Antibody Fv design against an integrase DNA-binding domain-containing protein from Acidobacteriaceae

Target sequence: MALTIEEIENAKPKDKKYKLADGGGLCLLIQPWGGKFWLWRYRFDGTEKNMTFGEYPLIGPKDARELHFAAKKLLASGINPMAERKAEAEAKQQEVKVLQREADNSFEKVARKWWAW

Starting Fv, numbered sequentially along each chain: VH: EVQLVESGGGLVQPGGSLRLSCAASGFSISNYPIHWVRQAPGKGLEWVAYIYAGTNAAYYADSVKGRFTISADTSKNTAYLQMNSLRAEDTAVYYCARGLLDEFIVSDSLEYWGQGTLVTVSS VL: DIQMTQSPSSLSASVGDRVTITCRASQSTDDELAWYQQKPGKAPKLLIYSDTNLQSGVPSRFSGSRSGTDFTLTISSLQPEDFATYYCQQKGSNATYTFGQGTKVEIK

A model of the two together, with the target as the first chain:
Amino acid sequence: MALTIEEIENAKPKDKKYKLADGGGLCLLIQPWGGKFWLWRYRFDGTEKNMTFGEYPLIGPKDARELHFAAKKLLASGINPMAERKAEAEAKQQEVKVLQREADNSFEKVARKWWAW
Amino acid sequence: EVQLVESGGGLVQPGGSLRLSCAASGFSISNYPIHWVRQAPGKGLEWVAYIYAGTNAAYYADSVKGRFTISADTSKNTAYLQMNSLRAEDTAVYYCARGLLDEFIVSDSLEYWGQGTLVTVSS
Amino acid sequence: DIQMTQSPSSLSASVGDRVTITCRASQSTDDELAWYQQKPGKAPKLLIYSDTNLQSGVPSRFSGSRSGTDFTLTISSLQPEDFATYYCQQKGSNATYTFGQGTKVEIK
Repeated sequence: MALTIEEIENAKPKDKKYKLADGGGLCLLIQPWGGKFWLWRYRFDGTEKNMTFGEYPLIGPKDARELHFAAKKLLASGINPMAERKAEAEAKQQEVKVLQREADNSFEKVARKWWAW
Repeated sequence: EVQLVESGGGLVQPGGSLRLSCAASGFSISNYPIHWVRQAPGKGLEWVAYIYAGTNAAYYADSVKGRFTISADTSKNTAYLQMNSLRAEDTAVYYCARGLLDEFIVSDSLEYWGQGTLVTVSS
Repeated sequence: DIQMTQSPSSLSASVGDRVTITCRASQSTDDELAWYQQKPGKAPKLLIYSDTNLQSGVPSRFSGSRSGTDFTLTISSLQPEDFATYYCQQKGSNATYTFGQGTKVEIK
């Protein structure tokens, strides 16, 4: 049965981390120190894999379920969802680095005009 | 970039005390558990303790309970390991480490480690 | 408490060999396991987290797998830089962490 907001909020930390099931392999992990994280355990190429969807409350159960459903569709298509998400994140990170270099070069030109760099 | 730098190691007599520091940069220790892991010469890794400064949650290995105290000073972004009643078996390189945590990954795995500081407990 | 039994304690292998290292947990199959590589005089380096996920920057020849309470690190084609000691790590039942005793991989 899917978790309610009340169940999530009432989940207290314990000495050992524990999980609350939300369905379809999606769960909420409760860390001993208080963090609550959405996790999904799945199988790819005959091995078990783990994938996170973020920290509660920033990522609520609706958002976590949407991310879970999207990842399940990739898995059903024979694609490792974690590998796909990492590839997308790396592509975005590379774009940011390019923009940062362009900004840094502009700053360097101004600084060279006033001071030895 | 995330860095952890240990300091405070040295030579101490049995029964003595020593305080180790783990200075963090590139992140706030308020947001992550900070661990201590030790390695005796020629031996494997042994987990010692961790602290989460956000809730003051602290946990210890049985081998050090009652003798070691982990603490944090968030204004200095530094964790500490106070070691009292030291024994010869406490001789080790002591590492501090931070867990793996981002929007895609939450794990008990230790992604960032310091360089280590040597503690020698000897007569 | 969860005890981790790592095997073998050491092995000798040639460049290009397939290498397999196993950790067995004494209980609990739901806990996540990590693998670390350590070279002499250096801090450990995370290779695998959550049983099977490759850490960023780690070569694809490394892989992790799980079957029940048995966890395996595989190096599909051993390279010269892979000669090191490897540790598994799992969280214990009392909010503690447990490492295997280590496996030293030596060049033949």

All structures and binding outcomes here are computed predictions, not laboratory measurements.

1. The first mutant combines heavy-chain F104I, in CDR-H3, with light-chain K91S and G92Y, in CDR-L3. The starting Fv has no reliable placement on the target, so the old residues have no assignable contacts. Computed binding goes up sharply, and this mutant becomes the parent sequence. Heavy-chain Ile104 forms a backbone-to-backbone hydrogen bond with Thr52 on a target strand and packs against helical target residues Met82, Arg85 and Lys86. Light-chain Tyr92 rests on target Lys16, while Ser91 grazes target Lys17. Isoleucine favors an extended backbone, and removing a lysine may ease repulsion near two target lysines, but the three contributions cannot be separated.

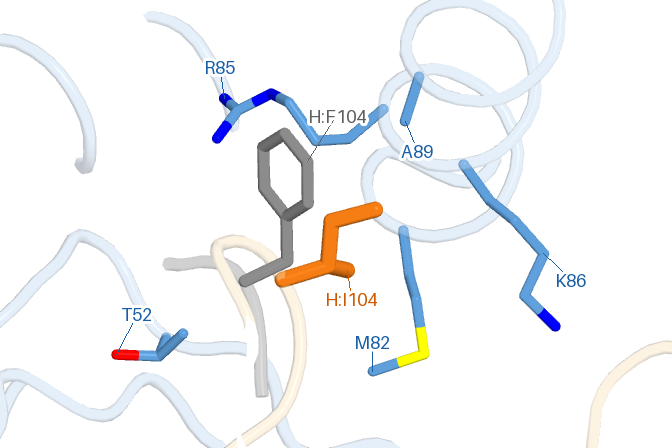
Heavy-chain F104I beside target Thr52, Met82, Arg85 and Lys86, with the old side chain gray, the new one orange and target residues blue. Only one of the repeated predictions is pictured each time, with dashes for its possible hydrogen bonds; the discussion ignores those that don't recur across predictions.

2. Heavy-chain Y52L replaces a CDR-H2 tyrosine that packs against Trp33 in a target loop. The mutant is expected to be a much weaker binder and is not kept. It has no dependable binding pose. Leucine is hydrophobic, but probably cannot replace the broad, flat surface that a ring offers to tryptophan.

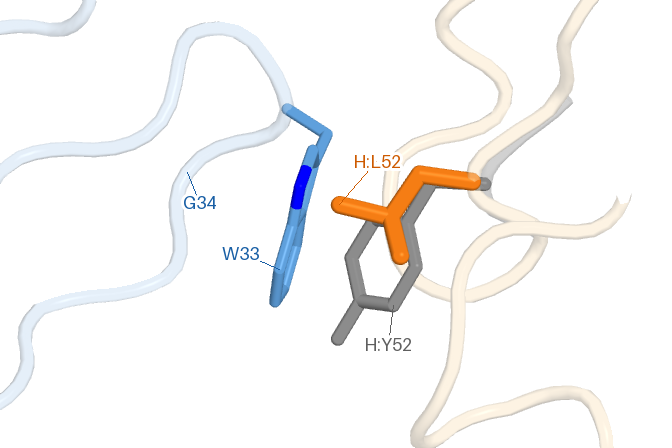
Heavy-chain Y52L, overlaid on the parent's pose, near target Trp33 and Gly34.

3. Heavy-chain V106L lengthens a CDR-H3 side chain that sits on target strand residues Phe37, Leu39 and Thr52. This substitution is predicted to be highly damaging, so valine stays. The Fv no longer settles convincingly on the target. Leucine branches one carbon farther from the backbone, which may disturb a close fit or the loop's shape.

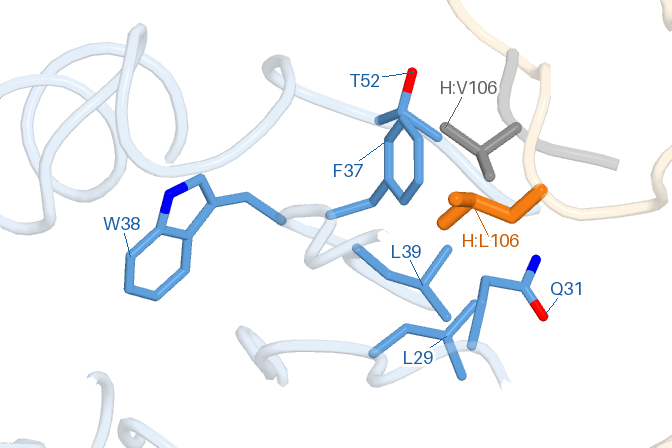
Heavy-chain V106L with target Phe37, Leu39 and Thr52.

4. Heavy-chain Y50N changes another CDR-H2 tyrosine lying against target Trp33. The mutant scores far below the parent sequence and is dropped. Its position on the target is uncertain. Small, polar asparagine would presumably leave part of the tryptophan uncovered.

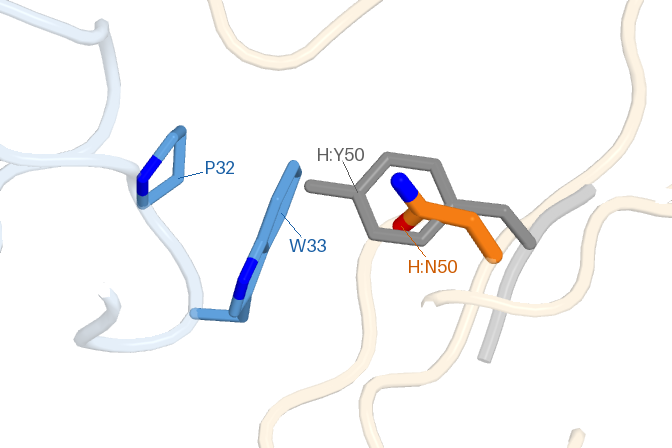
Heavy-chain Y50N next to target Pro32 and Trp33.

5. Heavy-chain E103N and V106F are combined with light-chain N53D, in CDR-L2. In the parent sequence, Glu103 brushes target Thr52, Val106 covers target Phe37, Leu39 and Thr52, and Asn53 just reaches target Lys49. Computed binding goes down, and none of the three is retained.

Heavy-chain Phe106 extends the packing to target Leu29 and Gln31, and Asn103 skims target Arg85. Light-chain Asp53 and Asp31 gain salt bridges to target Lys49 and Lys17, respectively, and light-chain Tyr49 hydrogen-bonds to target Lys86. However, heavy-chain Ile104 trades its backbone bond with target Thr52 for one to target Arg85. The added contacts may not compensate for a CDR-H3 loop shifted off the strand.

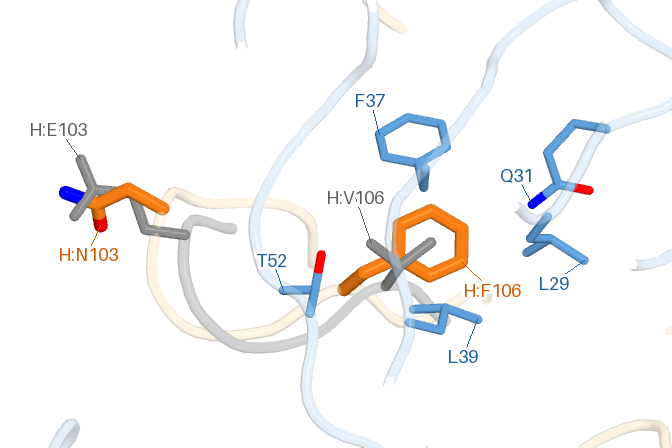
Heavy-chain V106F and E103N, with target Leu29, Gln31, Phe37, Leu39 and Thr52.

6. Heavy-chain V106W accompanies light-chain L54Y and N94Y. Val106 occupies the patch around target Phe37, Leu54 has no consistent target contact, and Asn94 lightly touches target Asp15. The combination is expected to reduce affinity greatly and is discarded. No reliable pose emerges. Tryptophan may fit poorly in valine's place, although either light-chain substitution could share responsibility.

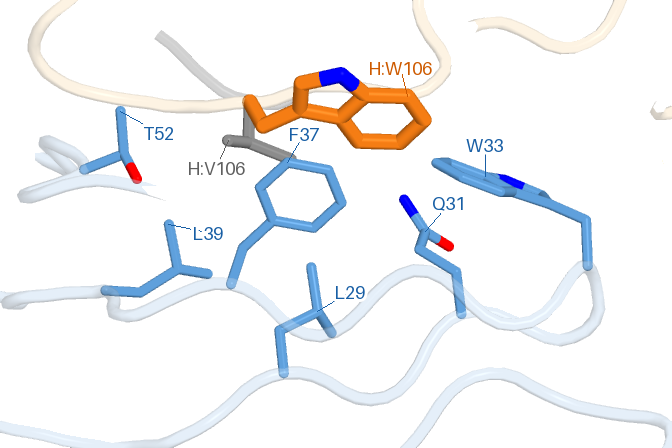
Heavy-chain V106W, overlaid on the parent's pose, among target Leu29, Gln31, Phe37, Leu39 and Thr52.

7. Heavy-chain V106F now appears alone, replacing the valine on target Phe37, Leu39 and Thr52. It scores below the parent sequence, which stays unchanged. The ring reaches target Leu29 and keeps Phe37 and Thr52 but loses Leu39, while light-chain Ser93 stops packing on target Lys16. The Fv may shift to accommodate it. Because phenylalanine does less predicted harm than the smaller leucine, shape seems to matter here beyond size alone.

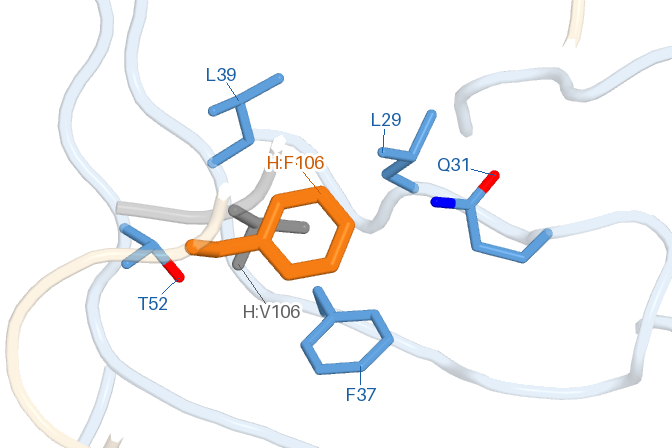
Heavy-chain V106F against target Leu29, Phe37, Leu39 and Thr52.

8. This mutant carries heavy-chain V106I and D108N with light-chain Y92L. Val106 packs on the target strands, Asp108 makes a salt bridge with target Lys17 and a hydrogen bond to target Gln31, and Tyr92 lies on target Lys16. Computed binding goes down steeply, and the mutant is set aside. Its placement is unresolved. Neutral asparagine cannot preserve the salt bridge, a plausible cost, but the other two substitutions may also disrupt packing.

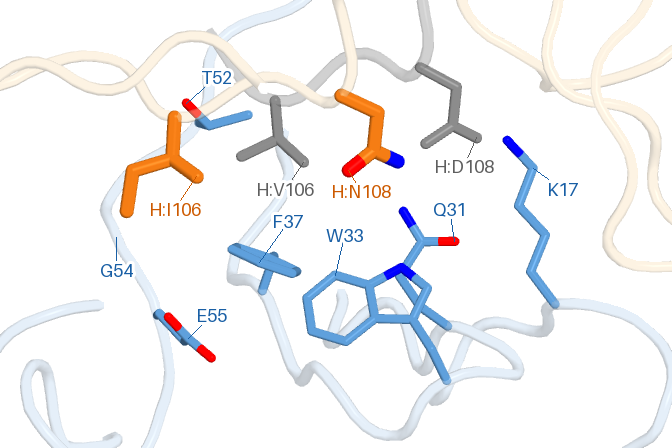
Heavy-chain V106I and D108N near target Lys17, Gln31, Phe37 and Thr52.

9. Heavy-chain Y59S and L101K replace a CDR-H2 tyrosine grazing target Pro32 and a CDR-H3 leucine packed against target Phe37. Together they are predicted to be severely damaging, and neither is carried forward. The model finds no convincing complex. Putting a charge against an aromatic surface is a likely penalty, though loss of the tyrosine ring may contribute.

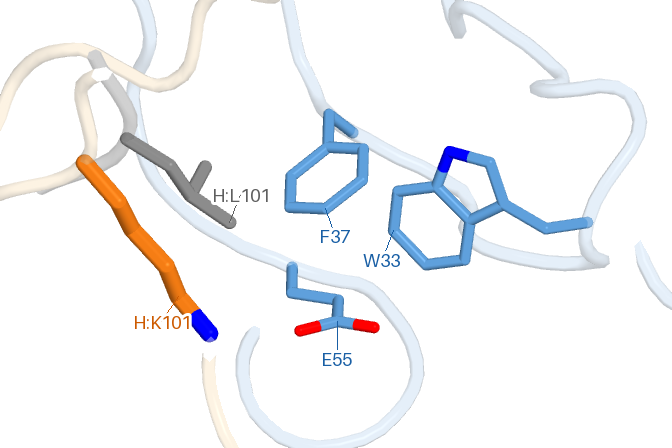
Heavy-chain L101K by target Trp33, Phe37 and Glu55.

10. Heavy-chain E103Y and I104L alter neighboring CDR-H3 positions. Glu103 has only a slight contact with target Thr52, whereas Ile104 bonds to that residue's backbone and packs on target Met82, Arg85 and Lys86. A much weaker binder is expected, so the parent sequence stands. The pose becomes uncertain. Leucine may support the extended backbone less well than beta-branched isoleucine, but its effect cannot be separated from the tyrosine's.

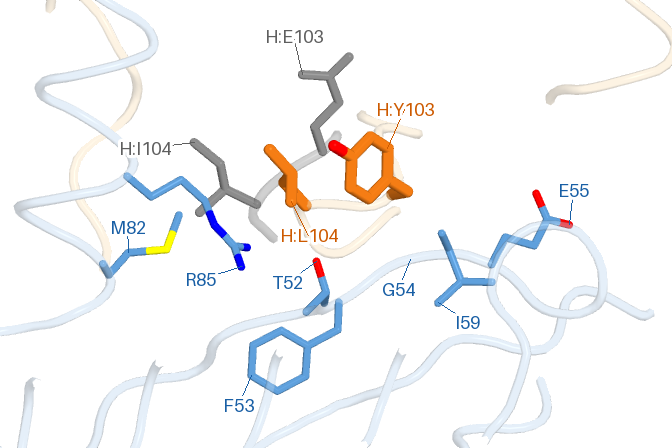
Heavy-chain I104L and E103Y around target Thr52, Glu55, Met82 and Arg85.

11. Heavy-chain L101I swaps the leucine on target Phe37 for its isomer. The substitution is expected to enhance affinity and enters the parent sequence. Ile101 keeps the contact with target Phe37 and also packs on target Trp33. Moving the branch point apparently lets one hydrophobic side chain serve both rings.

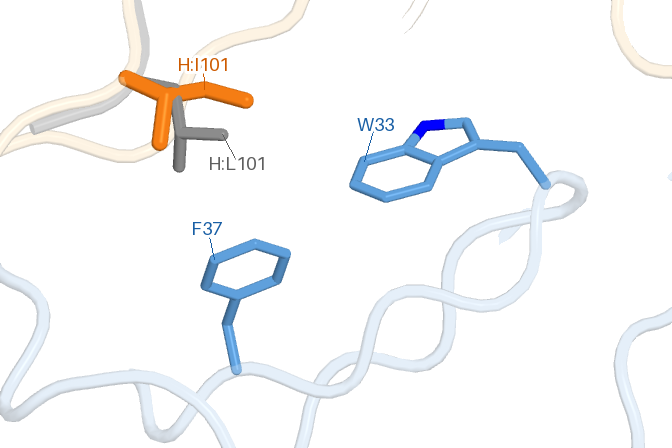
Heavy-chain L101I with target Trp33 and Phe37.

12. Heavy-chain G99N adds a side chain at the base of CDR-H3, where glycine makes no lasting contact with the target. The mutant scores above the parent sequence and replaces it. Asn99 has no regular target contact either, so contacts do not explain the gain. Reduced loop flexibility is one possibility.

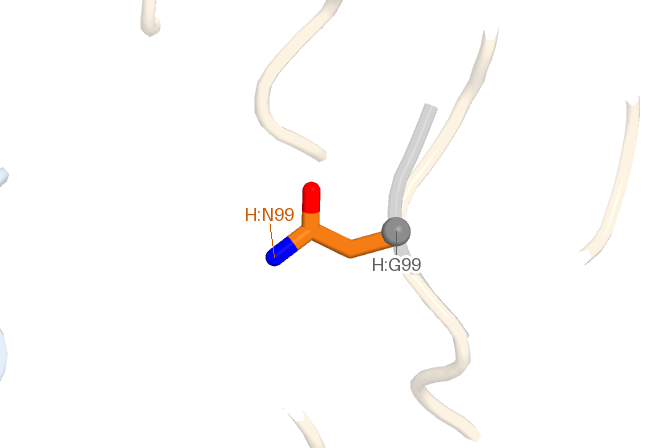
Heavy-chain G99N, with no target residue close enough to draw.

13. Light-chain Y49L changes a framework tyrosine that only skims target Met82. It is predicted to be tolerated, with binding about unchanged, and the parent sequence keeps tyrosine. Leu49 makes no consistent contact, and light-chain Glu32 loses its salt bridge to target Lys17. Neither the tyrosine's contact nor that bridge appears essential in this setting.

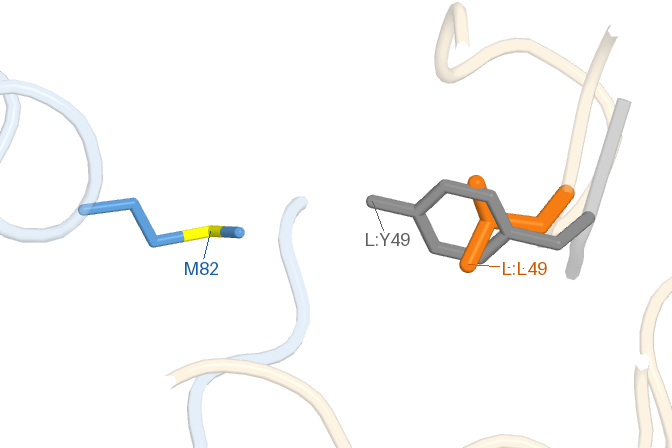
Light-chain Y49L near target Met82.

14. Heavy-chain E103F is paired with light-chain Y92G, which restores the starting glycine. In the current parent sequence, Glu103 has glancing contacts with target Thr52, Arg85 and Ala89, and Tyr92 just brushes target Asp15. The pair is predicted to be advantageous, and both are carried forward.

Heavy-chain Phe103 packs along the target helix on Arg85, Lys86 and Ala89, and heavy-chain Tyr59 now rests on target Pro32. Light-chain Gly92 lightly touches target Asp15 and Lys16. An aromatic ring suits alanine and the long carbon segments of arginine and lysine, making Phe103 a plausible contributor, although neither substitution is tested alone.

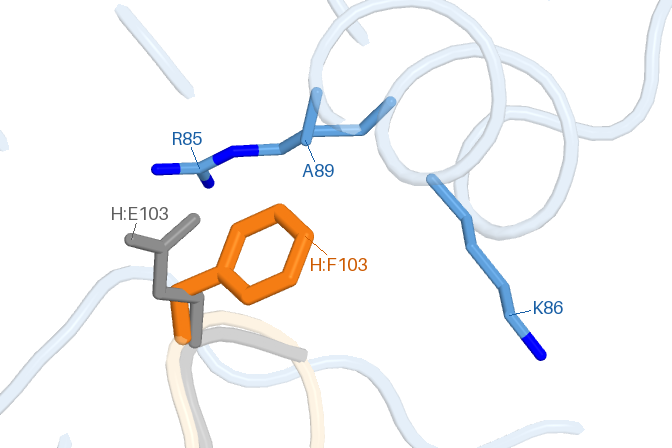
Heavy-chain E103F beside target Arg85, Lys86 and Ala89.

15. Heavy-chain Y52W and F103G are combined with light-chain Y49N. Tyr52 packs on target Trp33, Phe103 covers target Arg85, Lys86 and Ala89, and Tyr49 grazes target Met82. The mutant scores far below the parent sequence and is not adopted. Heavy-chain Trp52 contacts target Trp33 and Gly34, while light-chain Asn49 has no persistent partner. Heavy-chain Gly103 forms a backbone hydrogen bond to target Arg85 but gives up the packing on the helix. That loss is a likely cause, though the other substitutions may add to it.

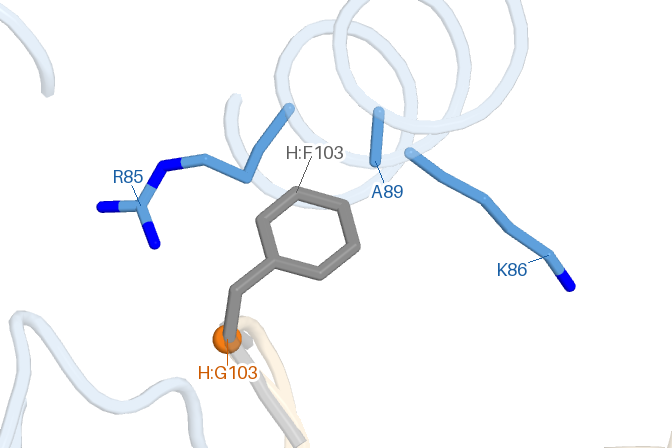
Heavy-chain F103G with target Arg85, Lys86 and Ala89.

The best design overall is mutant 14, which differs from the start by heavy-chain G99N, L101I, E103F and F104I and light-chain K91S. It is expected to be a much stronger binder than the starting Fv, and its interface is modelled with confidence.

Final sequence: VH: EVQLVESGGGLVQPGGSLRLSCAASGFSISNYPIHWVRQAPGKGLEWVAYIYAGTNAAYYADSVKGRFTISADTSKNTAYLQMNSLRAEDTAVYYCARNLIDFIIVSDSLEYWGQGTLVTVSS VL: DIQMTQSPSSLSASVGDRVTITCRASQSTDDELAWYQQKPGKAPKLLIYSDTNLQSGVPSRFSGSRSGTDFTLTISSLQPEDFATYYCQQSGSNATYTFGQGTKVEIK

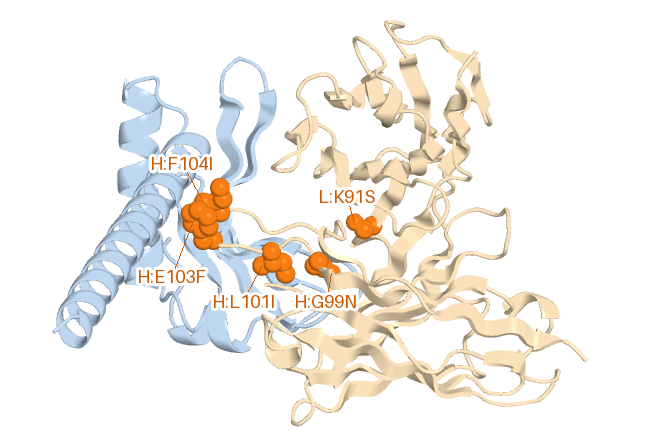
The whole final complex, with the target pale blue, the binder pale orange and side chains that differ from the start as orange spheres.

The predictions favor a binder that encloses target Trp33. Heavy-chain Tyr50 and Tyr52 supply aromatic surfaces, supported by heavy-chain Pro33, Ala57 and Ile101. Heavy-chain Thr55 and Tyr59 hydrogen-bond to the backbone of target Trp33 and Pro32, respectively.

On the target's strands and helix, they favor precisely shaped hydrophobic side chains in CDR-H3. Heavy-chain Ile101 spans target Trp33 and Phe37, and compact Val106 sits on target Phe37 and Thr52. Heavy-chain Ile104 pairs with the backbone of target Thr52 while packing on target Met82, Arg85 and Lys86, and Phe103 extends that cover to target Ala89. Heavy-chain Asn99 is preferred to glycine despite lacking a steady contact.

Target Lys17 is met by the acidic heavy-chain Asp108 and light-chain Glu32, although the latter's bridge appears dispensable. Light-chain Ala95 adds a backbone bond to target Asp15 and packs on target Pro32.

The predictions argue against removing the ring at heavy-chain position 50 or 52, or enlarging heavy-chain Val106. With less certainty, because these substitutions come only in combinations, they also disfavor lysine at heavy-chain 101, glycine at 103, leucine at 104 and a neutral residue at 108. Extra salt bridges do not ensure better predicted binding, particularly when the backbone pairing with target Thr52 is lost.